# An antibody Fv against Phascolarctobacterium shikimate kinase

A glutamate on one of the target's helices sits in the middle of this site, flanked by a tyrosine-lined hydrophobic patch and a polar loop. The target is shikimate kinase from Phascolarctobacterium, and the binder is an antibody Fv, with each chain numbered sequentially. All structures here are computed, and every verdict on binding is a prediction of interface quality, untested by experiment.

Target: MKNIVLIGMPGCGKSTFGKRMAKRLQLPFYDADTVLEEREQRTIKAFFAESEDAFRAAETRTLAYLAECDGAVIATGGGAVKRAENMELLKRGGVVVFIDRKPENIIGCIAGDARPLLAADKQKLYTLYNERIALYRRYADYTIDNNGDFGRVLHELLNIAAKLEG

Starting design: VH: EVQLQQSGAELVRAGSSVKMSCKASGYTFTHFEMNWVKQRPGQGLEWIGYIWIIFGWIKYNEKFKGKTTLTVDKSSSTAYMQLRSLTSEDSAVYFCARMPRDGGEDESDYWGQGTTLTVSS VL: DIQMTQTTSSLSASLGDRVTISCRASQDIDNRLNWYQQKPDGTVSLLIYYANNLQSGVPSRFSGSGSGTDYSLTISNLEQEDIATYFCQQYSIGSRTFGGGTKLEIK

A model of the two together, with the target as the first chain:
């Protein structure tokens, strides 16, 4: 069975919808960042303290490992698309689904979180979206609009999974 | 419903080994890690280790390295813990547990009923 | 392994009281901390995950706080059913070490 790989911006709902989808389909769910930290025995914070390249190398190693799964739901980090190698690995045995959520809707959701979002951080989200939207669209086999109703997004995800079952 | 059914109480001689079991039902065994926890009478919970079953990754609490071996049988959805070179300090209740990293609606904890081990001199 | 310290091993309080149980990690665990309750019958259940999130089905009188190395569990408006031992547990780098526990009794 092909893996279902979720891509998109930080805060787009990859883990939330991924867990719900996996539960409904009785499939395993993996958050790539969680698996990375367990496999590497090192936090992502520690990797970034060294360098972004150190993190991206660990991310590629982790995604190579996860790509060998059979019928898993995989939520990727927001920057997984930055390395073509990552997407090549994931597409070999998986279907890539882009969850498209606009920065303004991500910001609205984050405003209630434990970390206040500064104006400079809000601008970084818009900049990041503009930098990455072409990559998300390029690698996506399916795109889902997550700027409205939660139930519709989950319904669309389950429909994609149904098309992949033989 | 999720259930973790552990093997029955054990009375064993010091110096010997014991292997206890934890049979999982109500979920797909390989999708979750399995933890083992020790509790001596009147004492706190002590994490022994886990096995992340689908990947085959095993992590031990340093205190228990060399004392314990964690294994699984995927076909029977059963986890095992073997204890070696038993002493009176190993007399305890041992739990298997599914402990989430992040909680929430879909990631509840589940605990077996415990296996009582008594080590006689 | 990361060590977890709960310096208070037992605590007595009256019904309706507000109690706070402390937990300290030997290094920064980045809020990767759970709180567990063990009832007198031995039953263990999750109360708080990721330092300050209330597990589904747990009464709102329970709350978690803290960051870095210092964490707390607070029980407001103490009830009879809250007689239990409370354990913090870290899961930062694949290990899952518990604190020594704090036994809560009602006067």
């Amino acid at each position: 069975m092909k893996n279902i790989v979720l891509i998109g911006m930080p805060g787009c709902g990859k883990s939330t919808f991924g867990k719900r989808m996996a539960k409904r389909l009785q499939l395993p769910f993996y958050d790539a960042d969680t698996v990375l930290e367990e496999r590497e025995q090192r936090t992502i914070k520690a990797f970034f303290a060294e360098s972004e390249d150190a993190f991206r190398a660990a991310e590629t190693r982790t995604l190579a490992y996860l790509a060998e799964c059979d019928g898993a739901v995989i939520a990727t980090g927001g920057g997984a698309v930055k390395r073509a190698e990552n997407m090549e690995l994931l597409k070999r045995g998986g279907v890539v689904v882009f969850i498209d959520r606009k920065p303004e809707n991500i910001i609205g959701c984050i405003a209630g979180d434990a970390r206040p979002l500064l104006a400079a951080d809000k601008q970084k989200l818009y900049t990041l979206y503009n930098e990455r939207i072409a990559l998300y669209r390029r690698y996506a086999d399916y795109t889902i609009d997550n700027n409205g109703d939660f139930g519709r997004v989950l319904h669309e995800l389950l429909n994609i999974a149904a098309k992949l079952e033989g | 419903e999720v259930q973790l059914q552990q093997s029955g109480a054990e009375l064993v001689r010091a110096g010997s080994s014991v292997k206890m079991s934890c049979k999982a039902s109500g979920y797909t065994f390989t999708h979750f890690e399995m933890n083992w926890v020790k509790q001596r009478p009147g004492q706190g919970l002590e994490w022994i280790g886990y096995i992340w079953i689908i990947f085959g990754w095993i992590k031990y609490n340093e205190k228990f390295k060399g004392k314990t071996t964690l294994t699984v049988d995927k076909s029977s959805s059963t986890a095992y813990m073997q204890l070696r070179s038993l002493t009176s300090e190993d007399s305890a209740v041992y739990f298997c547990a599914r402990m989430p990293r992040d909680g929430g609606e879909d990631e509840s904890d589940y605990w077996g009923q415990g296996t009582t081990l008594t080590v006689s001199s | 392994d990361i060590q977890m310290t709960q310096t208070t091993s037992s605590l007595s309080a009256s019904l309706g009281d507000r109690v706070t149980i402390s937990c300290r990690a030997s290094q920064d665990i980045d809020n990767r901390l759970n709180w567990y309750q063990q009832k007198p019958d031995g039953t263990v259940s999750l109360l708080i995950y990721y330092a300050n999130n209330l597990q589904s089905g747990v009464p709102s009188r329970f709350s978690g706080s803290g960051s870095g190395t210092d964490y707390s569990l607070t029980i407001s408006n103490l009830e009879q059913e809250d007689i239990a031992t409370y354990f913090c547990q870290q899961y930062s780098i694949g290990s899952r070490t518990f604190g020594g526990g704090t036994k809560l009794e009602i006067k």

That glutamate is target E38, initially touched by heavy Y50, W52, W57 and R101 and the backbone of light G94. Heavy CDR-H2 covers target Y30, V35, Y65 and L66, acidic CDR-H3 faces K19, R20 and K23, and the light chain meets E37, Q41, T43 and K45. Each variant is built on the reference, the best design so far. Residues marked heavy or light are the binder's, and contact partners are the target's.

## 1. Heavy H31->Y / light G94->R

After heavy H31->Y / light G94->R, the binder is predicted to hold the target far more loosely than the reference does. Heavy H31, in CDR-H1, rests against L27 and P28, while light G94, in CDR-L3, hydrogen-bonds to E38 through its backbone. The variant has no reliable pose. Both substitutions add bulk, so crowding is plausible at either position.

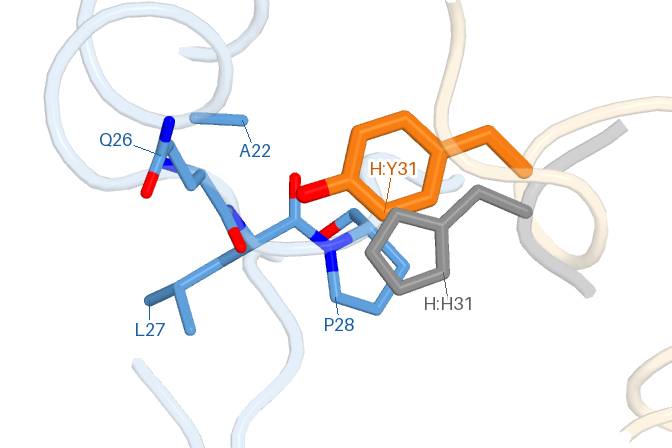
Heavy H31->Y near target A22, Q26, L27 and P28, with the old side chain gray, the new one orange and target residues blue. Dashes in these pictures mark polar contacts in a single prediction; a bond that most other predictions lack is treated as absent in the text.

## 2. Heavy W52->L / light G94->D

For heavy W52->L / light G94->D, the model expects binding to fall sharply. Heavy W52, in CDR-H2, spreads its ring over Y30, V35 and E38, a surface leucine could only partly cover. Aspartate at light 94 would bring negative charge near E38. Either could explain why the variant cannot be placed with confidence.

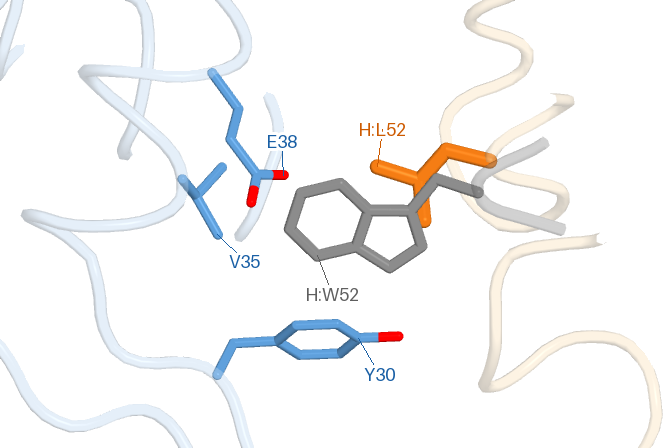
Heavy W52->L with target Y30, V35 and E38.

## 3. Heavy W57->T

The heavy W57->T variant, set against the reference, is predicted to be a much weaker binder. This CDR-H2 tryptophan lies against V35, E38, R39 and Y65 and hydrogen-bonds to Y65. Threonine can also hydrogen-bond, but is probably too short to span those residues, and no dependable pose remains.

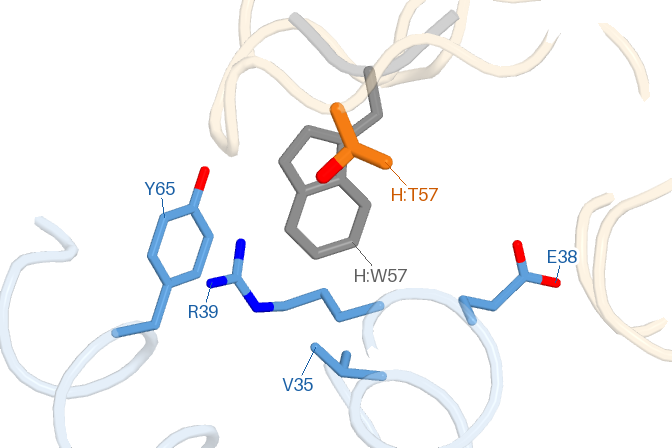
Heavy W57->T with target V35, E38, R39 and Y65.

## 4. Light S92->D

As a variant of the reference, light S92->D is a far weaker binder in the model. This CDR-L3 serine has no consistent target contact, and the variant's pose is uncertain, so contacts do not explain the drop. An added charge may be costly here, perhaps because approaching the target would strip water from it.

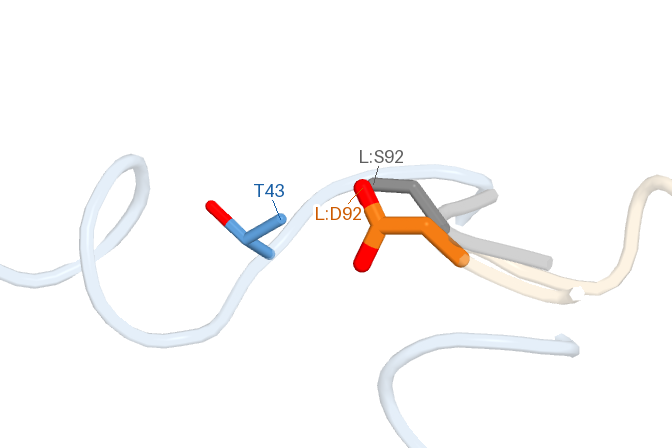
Light S92->D beside target T43.

## 5. Heavy D102->E / light I93->V

Predicted affinity following heavy D102->E / light I93->V turns out higher. Heavy D102, in CDR-H3, has no lasting contact, whereas the longer glutamate just reaches T34. Light I93, in CDR-L3, sits against Q41 and T43, and the smaller valine shifts to Q41 and R42. Heavy D106 loses its salt bridge to R20.

These modest shifts do not show which substitution helps. Both carry forward into the new reference.

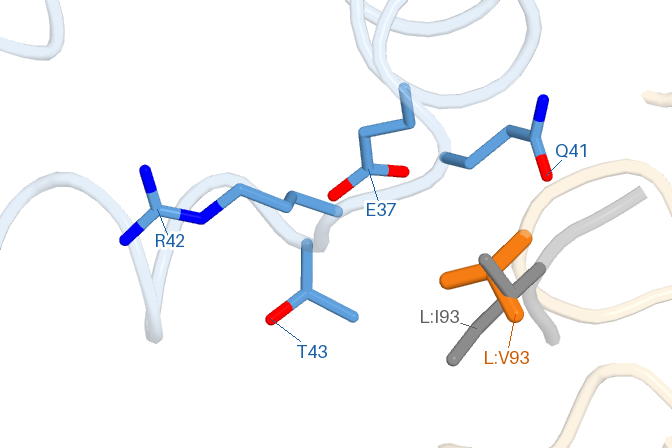
Light I93->V with target E37, Q41, R42 and T43.

## 6. Light R32->L

After light R32->L, the modelled grip on the target is much looser than the reference's. The arginine, in CDR-L1, forms a salt bridge with E37. Leucine offers that carboxylate neither charge nor a hydrogen-bond donor, and the variant finds no convincing pose. The bridge probably helps anchor the light chain.

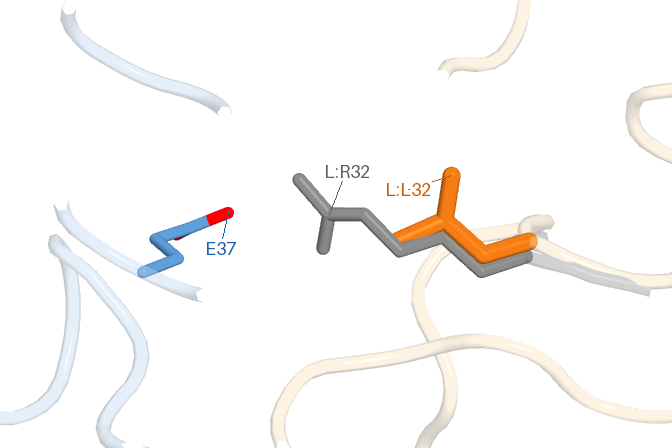
Light R32->L near target E37, with the variant laid onto the earlier design's pose.

## 7. Heavy W57->F / heavy E105->P

For heavy W57->F / heavy E105->P, the model expects a steep fall in binding. In this reference, heavy W57 contacts V35, R39 and Y65, while heavy E105, in CDR-H3, has no regular partner. Phenylalanine stays aromatic but is smaller and lacks the ring NH, and proline restricts the loop's backbone. The resulting pose is unreliable, and the two effects cannot be separated.

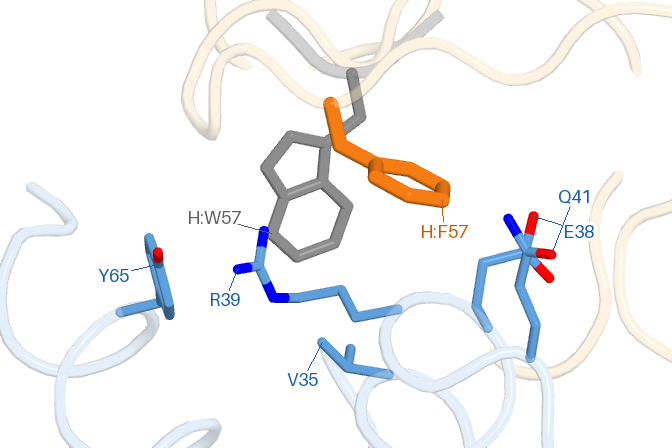
Heavy W57->F with target V35, E38, R39, Q41 and Y65.

## 8. Heavy G104->P / light R32->I

The heavy G104->P / light R32->I variant is predicted to bind far more weakly than the reference. Heavy G104 only grazes K19, though proline could distort CDR-H3 there. Isoleucine, like leucine earlier, cannot keep light R32's salt bridge to E37. That loss may be enough to explain the lack of a settled pose, leaving the proline's effect unknown.

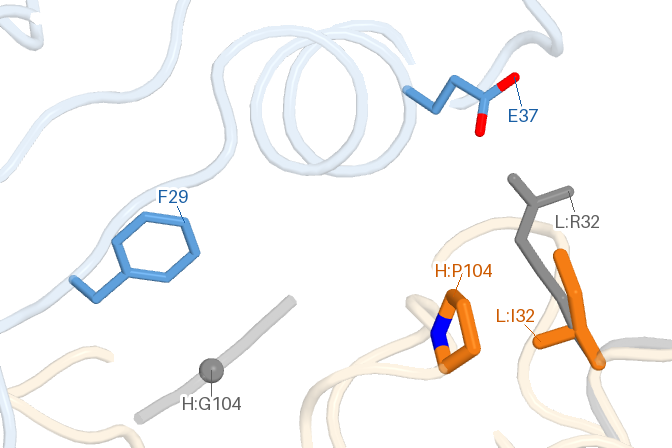
Light R32->I / heavy G104->P with target F29 and E37, the variant laid onto the earlier design's pose.

## 9. Heavy E105->S / light G94->S

As a variant of the reference, heavy E105->S / light G94->S is expected to be a much weaker binder. Heavy E105 has no stable contact and light G94 now merely brushes E38, so contacts say little about why the pose becomes uncertain. CDR-H3 may benefit from negative charge near the basic helix, or CDR-L3 may need glycine's backbone freedom.

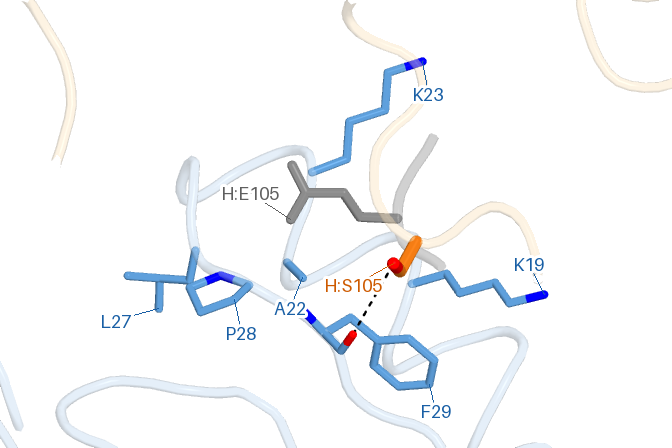
Heavy E105->S with target K19, A22, K23, L27, P28 and F29.

## 10. Light S92->I

Predicted affinity following light S92->I comes out higher. Where serine has no steady partner, isoleucine packs against T43. Elsewhere, heavy F55 gains contact with Y65, heavy W57 regains its hydrogen bond to Y65, and heavy E102 forms a salt bridge with K19.

Taken with the aspartate variant, this suggests that the position suits a nonpolar side chain able to meet the threonine's methyl group, possibly steadying the whole Fv. This variant becomes the reference.

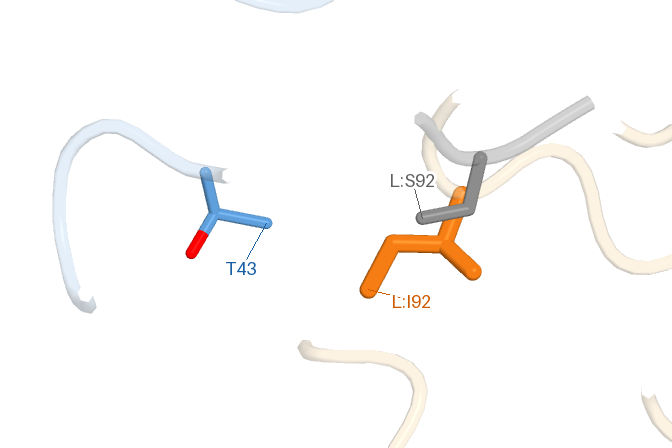
Light S92->I beside target T43.

## 11. Heavy E33->Q / heavy I54->P

After heavy E33->Q / heavy I54->P, the binder is predicted to hold the target far more tightly than the reference does. Heavy E33, in CDR-H1, makes no persistent contact, but glutamine hydrogen-bonds to E38. Exchanging an acid for an amide plausibly replaces repulsion with a donor. Proline keeps isoleucine's contact with Y30 and may stiffen CDR-H2.

Heavy E102 also gains contact with D31, and backbone hydrogen bonds appear from heavy G103 to K19 and from light V93 to Q41. Heavy E107 stops packing against K19. Neither substitution is tested alone, and both pass into the new reference.

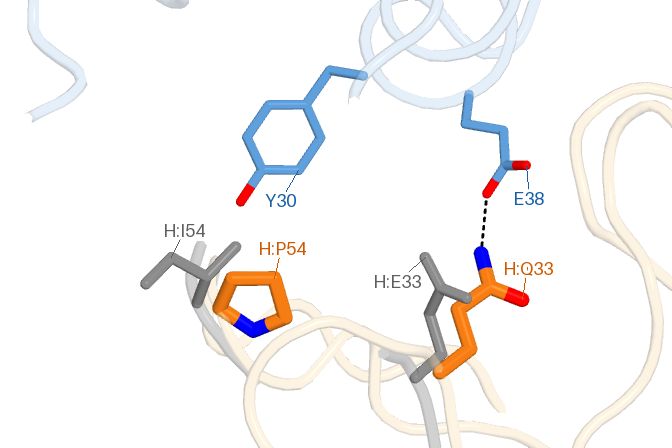
Heavy I54->P / heavy E33->Q with target Y30 and E38.

## 12. Heavy W57->V

For heavy W57->V, the model expects binding to drop steeply. Tryptophan again covers V35, E38, R39 and Y65 and hydrogen-bonds to Y65, while valine keeps no consistent contact at all. Neither a small polar nor a small nonpolar residue replaces it, which suggests that the large ring's reach matters.

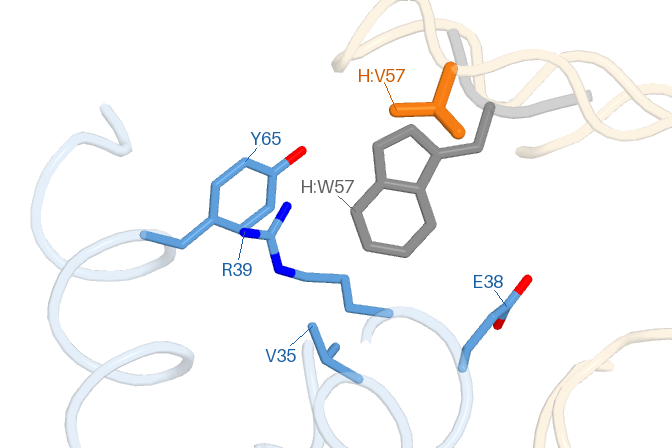
Heavy W57->V with target V35, E38, R39 and Y65.

## 13. Heavy Q33->R / heavy F55->A

The heavy Q33->R / heavy F55->A variant, set against the reference, is a far weaker binder by prediction. Arginine could in principle pair with E38, but may be too long for the space where glutamine hydrogen-bonds. Alanine removes the CDR-H2 ring that lies against Y30, Y65 and L66. With no trustworthy pose, either substitution could be responsible.

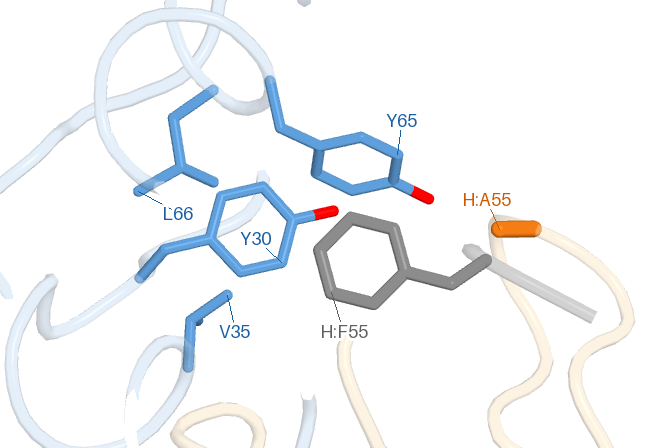
Heavy F55->A with target Y30, V35, Y65 and L66, the variant laid onto the earlier design's pose.

## 14. Heavy R101->Y / light G94->D

As a variant of the reference, heavy R101->Y / light G94->D is predicted to bind much more weakly. Heavy R101, in CDR-H3, lightly touches F29, T34 and E38, whereas tyrosine has no steady partner. Light 94 trades glycine's faint contact with E38 for aspartate packing against Q41.

Light R96 gains a salt bridge to E38, but the heavy chain loses the hydrogen bonds from Q33 to E38 and K59 to Q41, plus the bridge from E102 to K19. Removing a positive charge and adding a negative one near E38 may together unsettle this network.

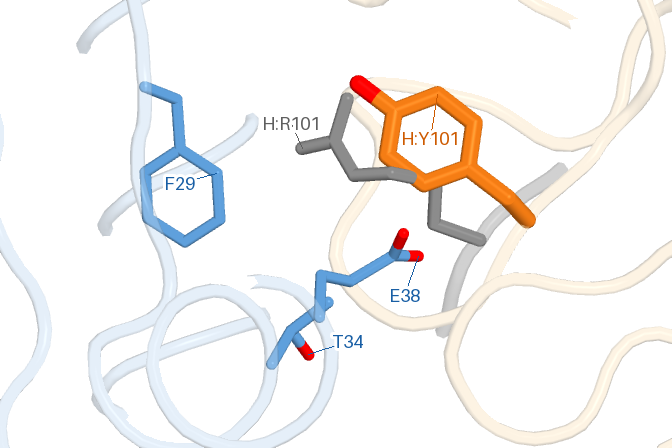
Heavy R101->Y with target F29, T34 and E38.

## The resulting design

The best design is variant 11, carrying heavy E33->Q / I54->P / D102->E and light S92->I / I93->V. It is predicted to bind far better than the starting design, with a confidently modelled interface.

Final design: VH: EVQLQQSGAELVRAGSSVKMSCKASGYTFTHFQMNWVKQRPGQGLEWIGYIWIPFGWIKYNEKFKGKTTLTVDKSSSTAYMQLRSLTSEDSAVYFCARMPREGGEDESDYWGQGTTLTVSS VL: DIQMTQTTSSLSASLGDRVTISCRASQDIDNRLNWYQQKPDGTVSLLIYYANNLQSGVPSRFSGSGSGTDYSLTISNLEQEDIATYFCQQYIVGSRTFGGGTKLEIK

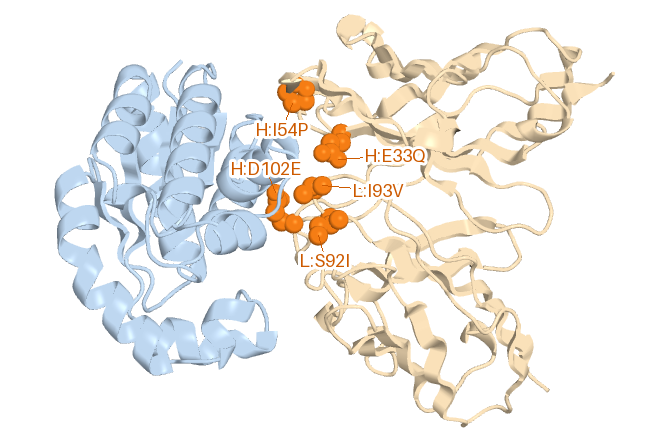
The whole final complex, with the target pale blue, the binder pale orange and side chains that differ from the start as orange spheres.

## What this target wants

The predictions favor large aromatics over target Y30, V35, Y65 and L66. The evidence is clearest for tryptophan at heavy 57, while heavy W52 and F55 are changed only alongside other substitutions. Proline at heavy 54 is compatible with packing on Y30.

Around target E38, they favor neutral hydrogen-bond donors, namely heavy Q33 and Y50. Target E37 is best served by light R32, and the Q41 to T43 loop by nonpolar light I92 and V93. The favored design also pairs acidic heavy E102 and E107 with K19, heavy E105 and D106 with R20, and light D28 with K45.

The predictions argue against shrinking heavy W57, making light 32 hydrophobic, or placing aspartate at light 92. More tentatively, they discourage replacing light G94 or putting proline at heavy 104 or 105, since those variants all fare much worse but each carries a second substitution.